Working an antibody Fv against a bacterial nucleotidyltransferase domain

This site poses a mixed chemical problem. Acidic side chains, which need water or polar partners, share a largely helical surface with hydrophobic ones that favor burial, so a binder has to cover the greasy parts without stranding a charge. The target is a bacterial nucleotidyltransferase domain-containing protein, and the binder is an antibody Fv.

Target sequence: MNFGLTESDLRYIVNTIKSYGEIDKAVIFGSRAKGTFRRGSDIDIAIYGDKVTFDTVTSLHAKLEEEGPLPYFVDIIDFTHLDHEALKDHIHRVGKVIYEQHA

Starting design: VH: EVKLEESGGGLVQAGGSMKLSCVASGFTFSNYAMNWVRQSPEKGLEWVAEIRTKKRNYATHYAESVKGRFSISRDDSRSTVYLQMNNLRAEDTGIYYCTRSVHAYFYIMVYWGQGTSVTVSS VL: DIVLTQSPASLAVSPGQRATISCRPSESLEYREDLGLNWFQQKPGQPPKLLIYAATKRYSGVPARFTGSGSGTDFSLNIHPMEEDDIAMYFCQQSVRVPYTFGGGTKLEIK

Predicted complex (target, then binder):
């Protein structure tokens, strides 16, 4: 499943996330995970890791949205430090793992 | 380390012009929106202008108090943001900070330079 | 424009006690699940430094004695216990929409 993304776009996302040692896992959620997306839909990504920080989120967001080839807006959520139970439940129900750190 | 260094301030007569520069290092400059924020004893902190990234068509925004008089620009190859200030007024006197912001977390201005002083004499 | 009314303008607090600074936006700052209200500290001769973002989240390296709270149109910065190193100006700031705006500032002193 490619979430409505080209293989090269998905590979770019995964490789960019992989460059962060503090990210243990990443999950696509929202319309692209549910299959309800439209052609220009945002890419919603939850990232996991005890050492994920403000700089992790903001630099990853910049690399995905401002640098590189993606023609989409990207939303990055720090799941590990998220204080919003309904959103956590949503991500658990519909989210699809796209990256998990190999130790 | 993220570093922002402003220059170009000084004394200028009312009605005059001045161009500020801010050289950035320690990050991929072209990926971030840049701002100018000024500070005076009378008005406190006041956001002046924003310029966004190439991917956002270098979109610019201005405070109403400077619209039509100030122009923000950037040169990504030199990692530099500029503020051209024309038709200066006494109210424009203050310390001018260059700031970096990110689209994540509502364009928050995390990194600030040390500022450059602008004094507009009447 | 979103006006941020900050109070008090000046506050003196004994070491070890609680300092509370209020910020009241002219309209709600909610956007989705996030609050676009930030707090900055400024010491003399220095630029502002980020303390709290998204109303409640401490920026990296900010001590736990700084806490942000509130929602909608009523926000607070709490400093407890107050320390001498906390003597500074404090500003709230909204980054939800252009023009980005700042509160008028609160001067925090040791009593």
């Amino acid at each position: 499943m490619n979430f409505g993304l080209t293989e090269s776009d998905l590979r770019y996302i995964v490789n960019t996330i992989k460059s962060y040692g503090e990210i243990d896992k990443a999950v696509i959620f929202g319309s692209r995970a549910k299959g309800t997306f439209r052609r220009g839909s945002d890419i919603d990504i939850a990232i996991y890791g005890d050492k994920v920080t403000f700089d992790t989120v903001t630099s990853l967001h910049a690399k995905l949205e401002e640098e590189g080839p993606l023609p989409y807006f990207v939303d990055i959520i720090d799941f590990t430090h998220l204080d919003h139970e309904a959103l956590k439940d949503h991500i658990h129900r519909v989210g699809k793992v796209i990256y998990e750190q190999h130790a | 380390e993220v570093k922002l260094e402003e220059s170009g301030g000084g004394l200028v007569q009312a009605g005059g012009s001045m161009k500020l520069s801010c050289v950035a290092s320690g990050f991929t400059f072209s990926n971030y929106a840049m701002n100018w924020v000024r500070q005076s004893p009378e008005k406190g902190l006041e956001w002046v202008a924003e310029i966004r990234t190439k991917k956002r068509n270098y979109a610019t925004h201005y405070a109403e108090s400077v619209k039509g008089r100030f122009s923000i620009s950037r040169d990504d190859s030199r990692s530099t943001v500029y503020l051209q200030m024309n038709n200066l007024r006494a109210e424009d006197t203050g310390i001018y900070y260059c700031t970096r912001s990110v689209h994540a977390y509502f364009y928050i201005m995390v990194y600030w330079g040390q500022g450059t002083s602008v004094t507009v004499s009447s | 424009d979103i006006v941020l009314t900050q109070s008090p303008a000046s506050l003196a607090v004994s070491p070890g006690q609680r300092a509370t600074i209020s910020c009241r936006p002219s309209e709600s700052l909610e956007y989705r699940e996030d609050l676009g209200l930030n707090w900055f500290q400024q010491k003399p001769g220095q630029p502002p430094k980020l303390l709290i973002y998204a109303a409640t989240k401490r920026y990296s390296g900010v001590p736990a004695r700084f806490t942000g709270s509130g929602s909608g149109t009523d926000f607070s910065l709490n400093i407890h216990p107050m320390e001498e190193d906390d003597i500074a100006m404090y500003f709230c700031q909204q980054s939800v929409r252009v023009p980005y705006t700042f509160g008028g500032g609160t001067k925090l002193e040791i009593k």

All structures and binding changes here are computed, and none has been checked by experiment. Numbering is sequential along each chain, not an antibody scheme. Binder positions are labelled heavy-chain or light-chain.

At the start, heavy-chain CDR-H1 and CDR-H2 face the target's acidic run of Glu65, Glu66 and Glu67. CDR-H3 lies along the helix from target Phe54 to His61, and light-chain Tyr53 and Tyr59 also touch Phe54. Each round mutates the best design so far.

1. Light-chain Tyr31Pro is predicted to improve binding greatly and is kept. The CDR-L1 tyrosine has no steady contact, whereas the proline's backbone hydrogen-bonds to target His84. The pose shifts too: light-chain Arg32 reaches target Leu87, heavy-chain Tyr105 meets target Asp75, and heavy-chain Ala104 pairs backbones with target Ile76, while heavy-chain Arg56 loses its salt bridge to target Glu66. Proline restricts the backbone, so it may hold the loop in a shape that suits this pose.

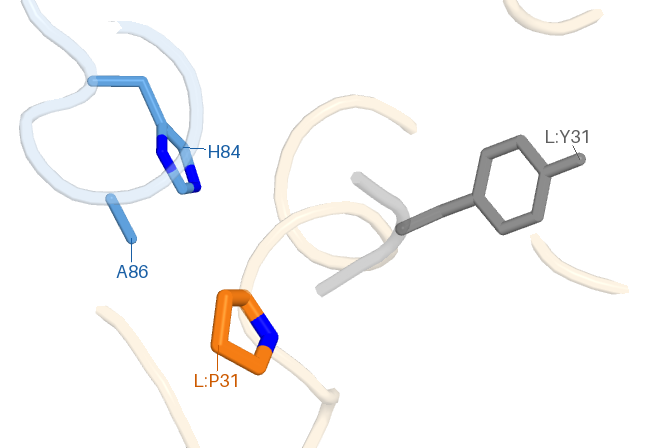
Light-chain Tyr31Pro near target His84 and Ala86, with the old binder laid onto the new pose, the old side chain gray, the new one orange and target residues blue. Here and below, any dashes link polar atoms that lie close in one sampled model; only those that persist from model to model count as bonds in the text.

2. With heavy-chain Asn31Tyr/His103Arg, predicted affinity rises, and both carry forward. In CDR-H3, Arg103 gives up histidine's hydrogen bonds to target His61 but stays against it and adds a salt bridge to target Asp75. In CDR-H1, Tyr31 trades a hydrogen bond to target Glu67 for packing along Glu66 and Glu67. A long cation suits this acidic surface, though the credit can't be split.

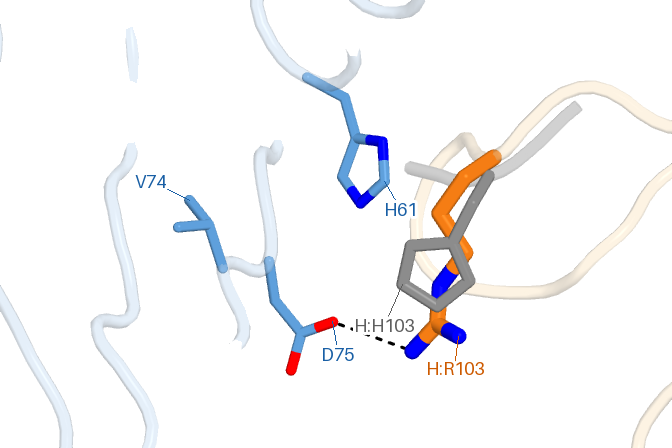
Heavy-chain His103Arg with target His61, Val74 and Asp75.

3. The heavy-chain Met109Pro variant is predicted to bind worse and is dropped. Neither residue at this CDR-H3 position makes steady contact with the target, so the contacts don't explain it. Proline may distort the loop.

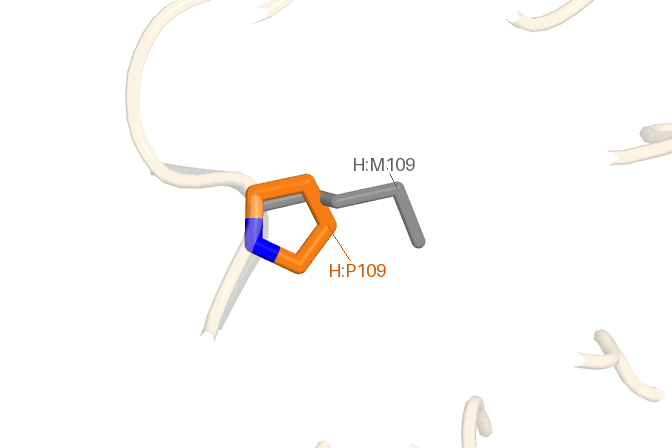
Heavy-chain Met109Pro, with no target residue close enough to draw.

4. Heavy-chain Tyr32Phe/Lys55Pro with light-chain Lys57Arg shows a computed loss in affinity and is dropped. In CDR-H2, Lys55 hydrogen-bonds to the backbone of target Glu65 and Leu70, while proline, having no donor, just rests on Glu66. Phe32 loses a faint touch on target Ala62. Arg57 adds a salt bridge to target Asp78, apparently not enough to compensate.

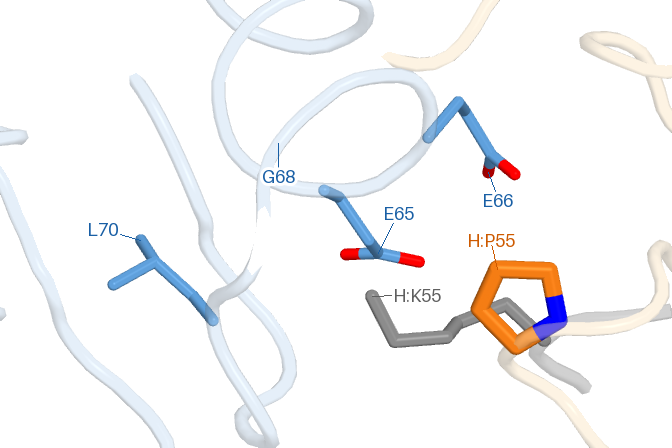
Heavy-chain Lys55Pro with target Glu65, Glu66, Gly68 and Leu70.

5. Introduce heavy-chain Tyr105Phe with light-chain Arg32Lys/Leu35Ile and predicted binding declines, so none is kept. Tyr105 lies on target Asp75 and Ile77, but Phe105 sits over at Phe54, Val57 and Thr58. Lys32 loses arginine's contact with target Leu87 and hydrogen bond to His90, only grazing His84, and Ile35 has no steady contact. A looser CDR-L1 grip is one plausible cause.

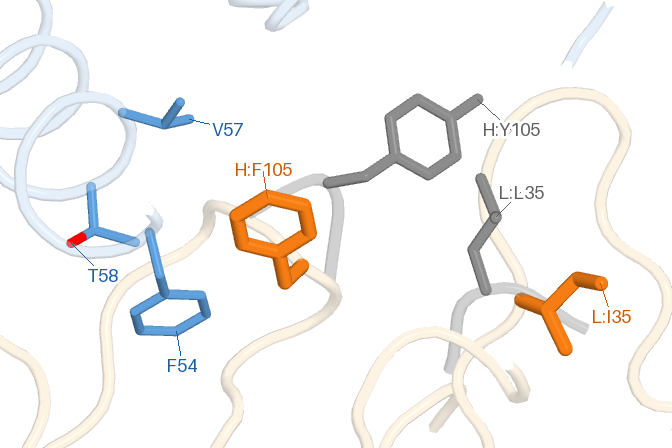
Heavy-chain Tyr105Phe and light-chain Leu35Ile with target Phe54, Val57 and Thr58, the old binder laid onto the new pose.

6. Heavy-chain Tyr31Thr/Thr53Val with light-chain Tyr59Phe weakens modelled binding sharply and is dropped. Thr31 reaches target Glu67 but not Glu66. Val53 is about threonine's size but lacks the hydroxyl that hydrogen-bonds to Glu66, while Phe59 still covers target Phe54. Neglecting Glu66 may be the problem, although light-chain Arg32 also loses its bond to target His90.

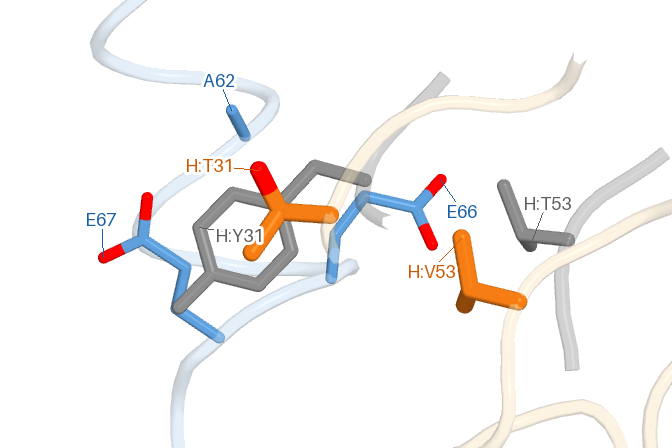
Heavy-chain Tyr31Thr/Thr53Val with target Ala62, Glu66 and Glu67.

7. Heavy-chain Lys55Val costs predicted affinity and is dropped. Valine leans on target Glu65 and Glu66 but can't replace lysine's hydrogen bonds to the backbone of Glu65 and Leu70. Contacts gained elsewhere, with target Ile76 and Ile77, don't rescue it. This lone mutation suggests that the carbonyls at the helix end prefer a positively charged donor.

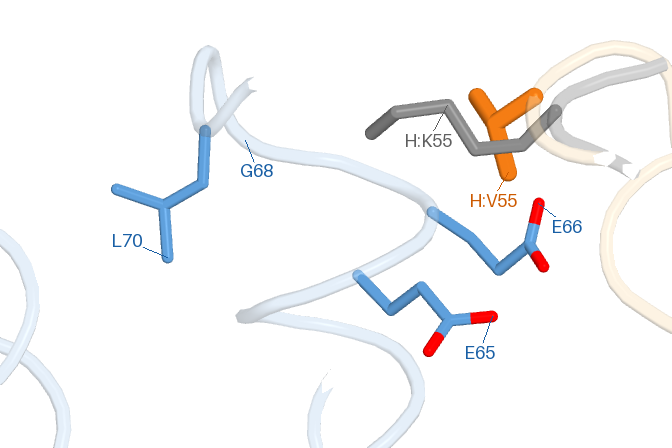
Heavy-chain Lys55Val with target Glu65, Glu66, Gly68 and Leu70.

8. The variant with heavy-chain Tyr105Ser and light-chain Thr56Gly/Tyr59Lys is expected to bind about equally, so the best design so far stands. Ser105 leaves target Ile77, stays on Asp75 and hydrogen-bonds to the Ile76 backbone. Gly56 loses a hydrogen bond to target Asp83, and Lys59 still touches Phe54. Gains and losses may cancel, but neither tyrosine looks indispensable.

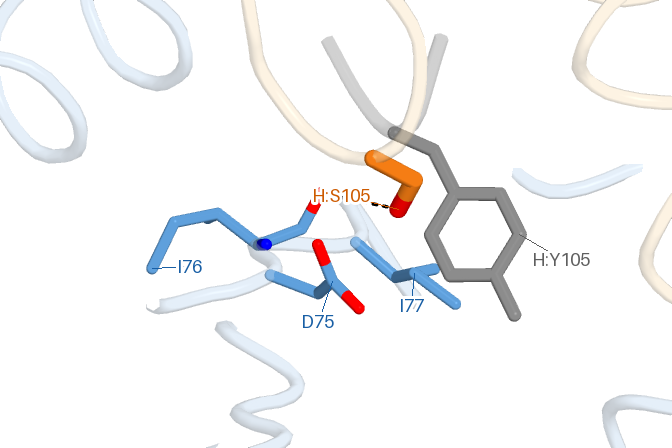
Heavy-chain Tyr105Ser with target Asp75, Ile76 and Ile77.

9. Heavy-chain Val102Lys gives a computed drop in affinity and is not kept. Lysine retains this CDR-H3 position's contacts with target Phe54 and Thr58 and even adds a salt bridge to Asp55, so the contacts alone don't explain the loss. Perhaps confining a flexible, charged side chain beside Phe54 costs more than the bridge returns.

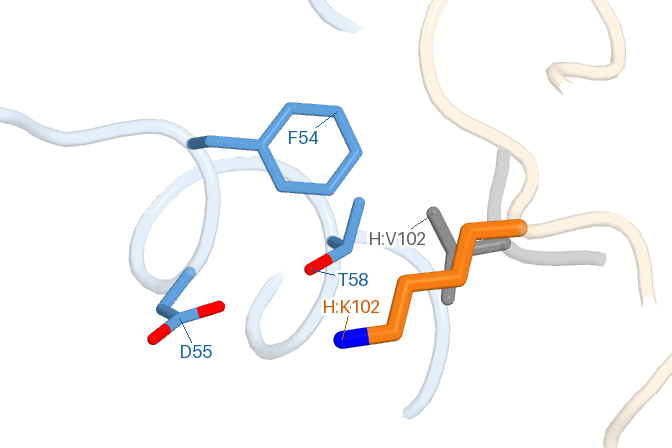
Heavy-chain Val102Lys with target Phe54, Asp55 and Thr58.

10. Put in heavy-chain Lys55Gly/Arg56Lys with light-chain Thr56Lys and predicted binding falls steeply, so all are dropped. Gly55 loses the hydrogen bonds to the target backbone and may loosen CDR-H2. Heavy-chain Lys56 keeps the salt bridge to target Glu65 and the contact with Phe73, and light-chain Lys56 bonds to the backbone of target Asp83. Given round 7, glycine is a reasonable suspect.

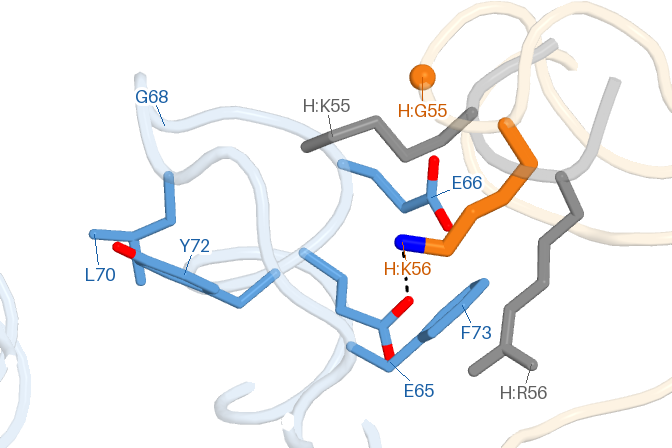
Heavy-chain Lys55Gly/Arg56Lys with target Glu65, Glu66, Gly68, Leu70 and Phe73.

11. Heavy-chain Tyr32Val/Thr53Arg with light-chain Arg32Phe is predicted to bind far more weakly and is dropped. Arg53 replaces threonine's hydrogen bond with salt bridges to target Glu65 and Glu66, but may crowd a loop already carrying cations. Val32 makes no steady contact. Phe32 keeps target Leu87 and loses the bond to His90. No single culprit can be picked out.

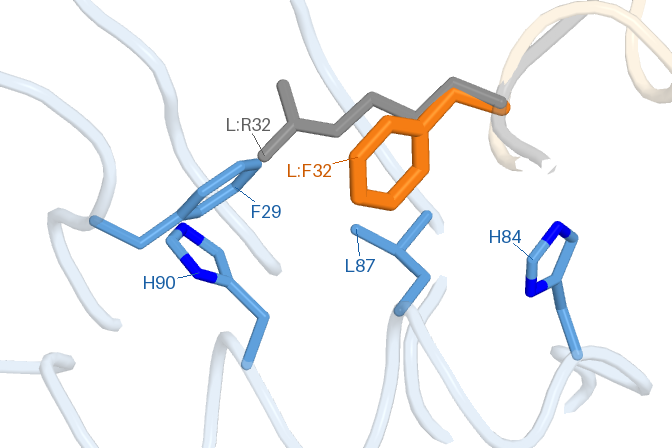
Light-chain Arg32Phe with target Phe29, His84, Leu87 and His90.

12. With heavy-chain Asn57Ser and light-chain Arg32Trp/Lys57Ser, computed affinity increases, and all carry forward. Trp32 gives up arginine's hydrogen bond but spreads across target Phe29, Leu87 and His90. Heavy-chain position 57 has no steady contact either way, and light-chain Ser57 loses a bond to the backbone of target His81. The broad indole covering a hydrophobic patch is the likeliest explanation, though it isn't tested alone.

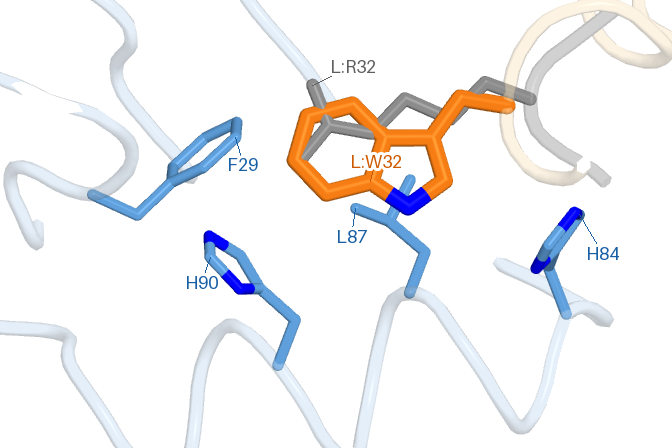
Light-chain Arg32Trp with target Phe29, His84, Leu87 and His90.

13. The light-chain Glu30Ser/Tyr59Met/Val98Thr variant is predicted to bind better and becomes the best design so far. Met59 takes over tyrosine's contact with target Phe54, and positions 30 and 98 have no steady contact before or after. Yet CDR-L1 settles in, with light-chain Pro31 and Leu35 on target Leu87 and Trp32 reaching Ile91. The effect may be indirect, and removing a negative charge could help against an acidic target.

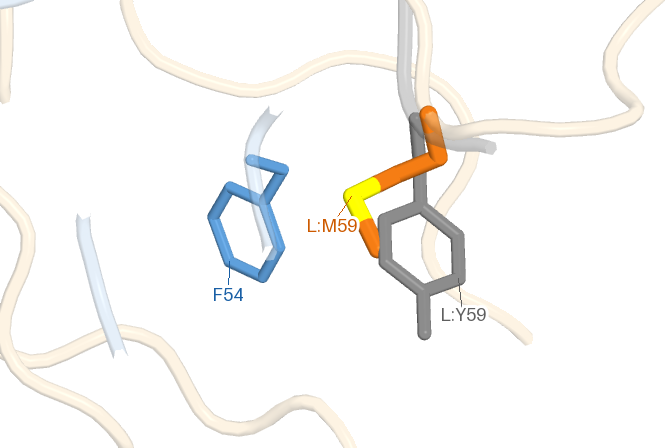
Light-chain Tyr59Met with target Phe54.

14. Heavy-chain Arg56Leu with light-chain Tyr53Asn shows a large predicted loss in affinity and is dropped. Leu56 keeps the contact with target Phe73 but forfeits the salt bridge to Glu65, which heavy-chain Arg103 picks up. The smaller Asn53, in the framework, still touches target Phe54, while light-chain Trp32 slips off target Ile91. Either mutation could be responsible.

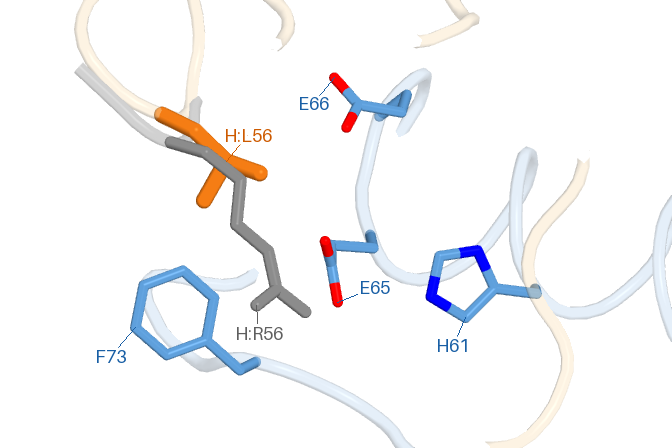
Heavy-chain Arg56Leu with target His61, Glu65, Glu66 and Phe73.

15. Introduce heavy-chain Tyr31Gln/Ala104Val and modelled binding declines, so neither is kept. Gln31 stays on target Glu66 and Glu67 and hydrogen-bonds to the latter, and Val104 presses on target Phe54 and Val57, which alanine only brushes. However, heavy-chain Ile108 leaves Phe54, and light-chain Pro31 and Trp32 lose target Leu87 and Ile91, respectively. The extra bulk may be nudging the binder out of place.

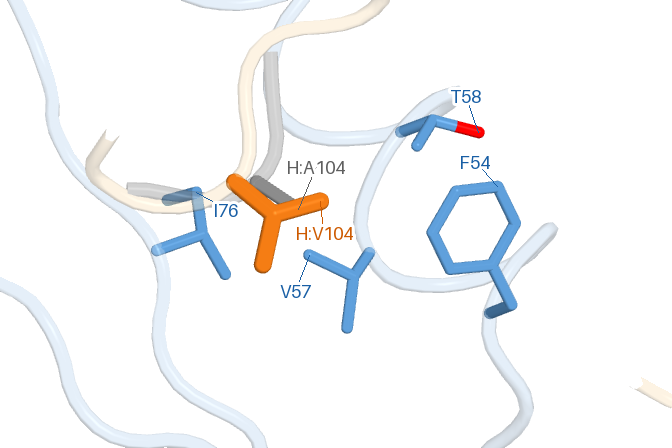
Heavy-chain Ala104Val with target Phe54, Val57, Thr58 and Ile76.

16. Heavy-chain Lys55Arg leaves predicted binding essentially unchanged, and lysine stays. Arginine keeps the contact with target Glu66 and the hydrogen bond to the Glu65 backbone, adding one to the Leu70 backbone. Either long, positively charged donor seems to serve.

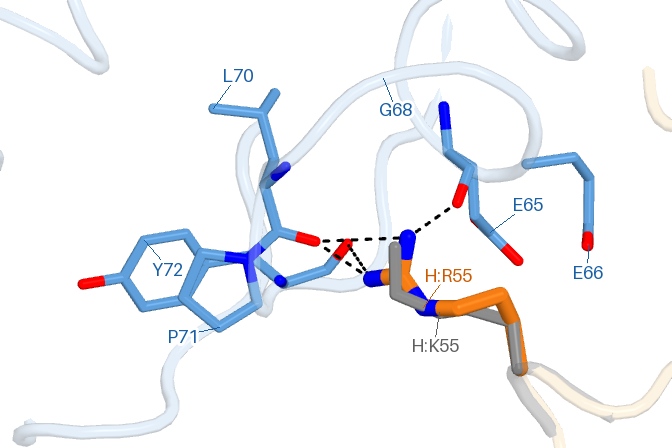
Heavy-chain Lys55Arg with target Glu65, Glu66, Gly68 and Leu70.

17. With heavy-chain Lys55His/Arg56Lys/Val110Ala, computed affinity falls, and all are dropped. His55 bonds to the backbone of target Glu65 and Tyr72, Lys56 keeps the Glu65 salt bridge and Phe73 contact, and Ala110 still touches target Phe54. The contacts show no obvious defect. Histidine's mostly neutral ring, the loss of the guanidinium or alanine's smaller surface could each matter.

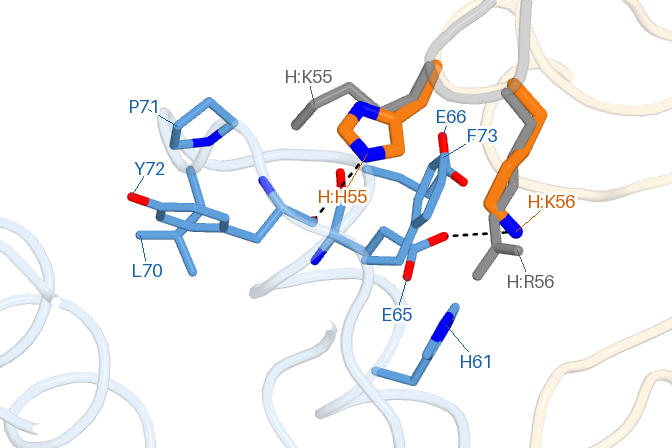
Heavy-chain Lys55His/Arg56Lys with target Glu65, Glu66, Tyr72 and Phe73.

18. Heavy-chain Arg56Leu on its own is predicted to bind far worse and is dropped. Leucine again touches target Phe73 without pairing with Glu65, and heavy-chain Arg103 stepping in doesn't restore the prediction. CDR-L1 also loses contacts with target Leu87 and Ile91. This mutation is enough to account for round 14, and suggests that the salt bridge from position 56 helps seat the whole binder.

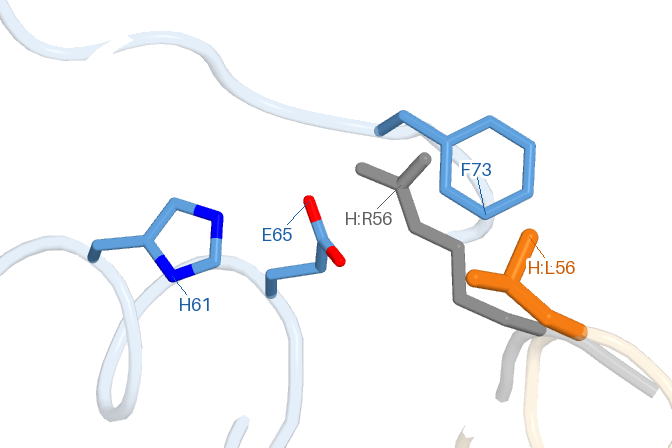
Heavy-chain Arg56Leu with target His61, Glu65 and Phe73.

The best design overall comes from round 13. It carries heavy-chain Asn31Tyr/Asn57Ser/His103Arg and light-chain Glu30Ser/Tyr31Pro/Arg32Trp/Lys57Ser/Tyr59Met/Val98Thr, has a confidently modelled interface, and is predicted to bind far better than the start.

Final design: VH: EVKLEESGGGLVQAGGSMKLSCVASGFTFSYYAMNWVRQSPEKGLEWVAEIRTKKRSYATHYAESVKGRFSISRDDSRSTVYLQMNNLRAEDTGIYYCTRSVRAYFYIMVYWGQGTSVTVSS VL: DIVLTQSPASLAVSPGQRATISCRPSESLSPWEDLGLNWFQQKPGQPPKLLIYAATSRMSGVPARFTGSGSGTDFSLNIHPMEEDDIAMYFCQQSVRTPYTFGGGTKLEIK

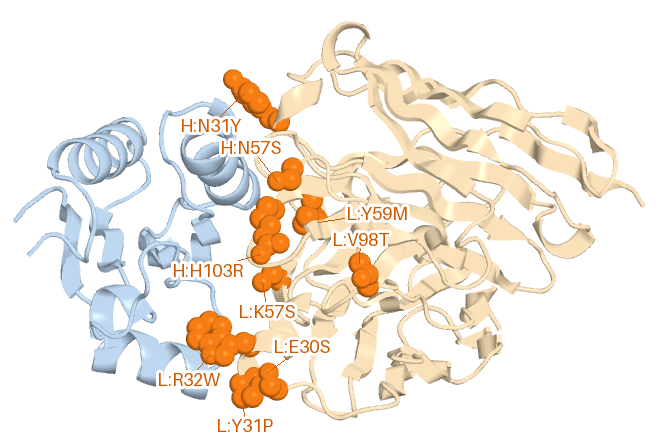
The whole final complex, with the target pale blue, the binder pale orange and side chains that differ from the start as orange spheres.

So what does this target want? Around its acidic helix end, the predictions favor well-placed cations and donors: arginine at heavy-chain 56 for target Glu65 and Phe73, and lysine or arginine at heavy-chain 55 for the backbone carbonyls. On less direct evidence, they favor heavy-chain Thr53 and Tyr31 at target Glu66, and heavy-chain Arg103 reaching target Asp75.

On the hydrophobic side, they favor proline at light-chain 31 beside target His84, the only predicted gain from a lone mutation, and probably tryptophan at light-chain 32 across target Phe29, Leu87, His90 and Ile91. Target Phe54 appears best served by uncharged cover from heavy-chain Val102, Ile108 and Val110 and light-chain Tyr53, with some latitude at light-chain 59.

The predictions argue against aliphatic replacements at heavy-chain 55 and 56, lysine at heavy-chain 102 and proline at heavy-chain 109. They also give no reason to chase salt bridges for their own sake, since several variants gain one and are still predicted to bind worse.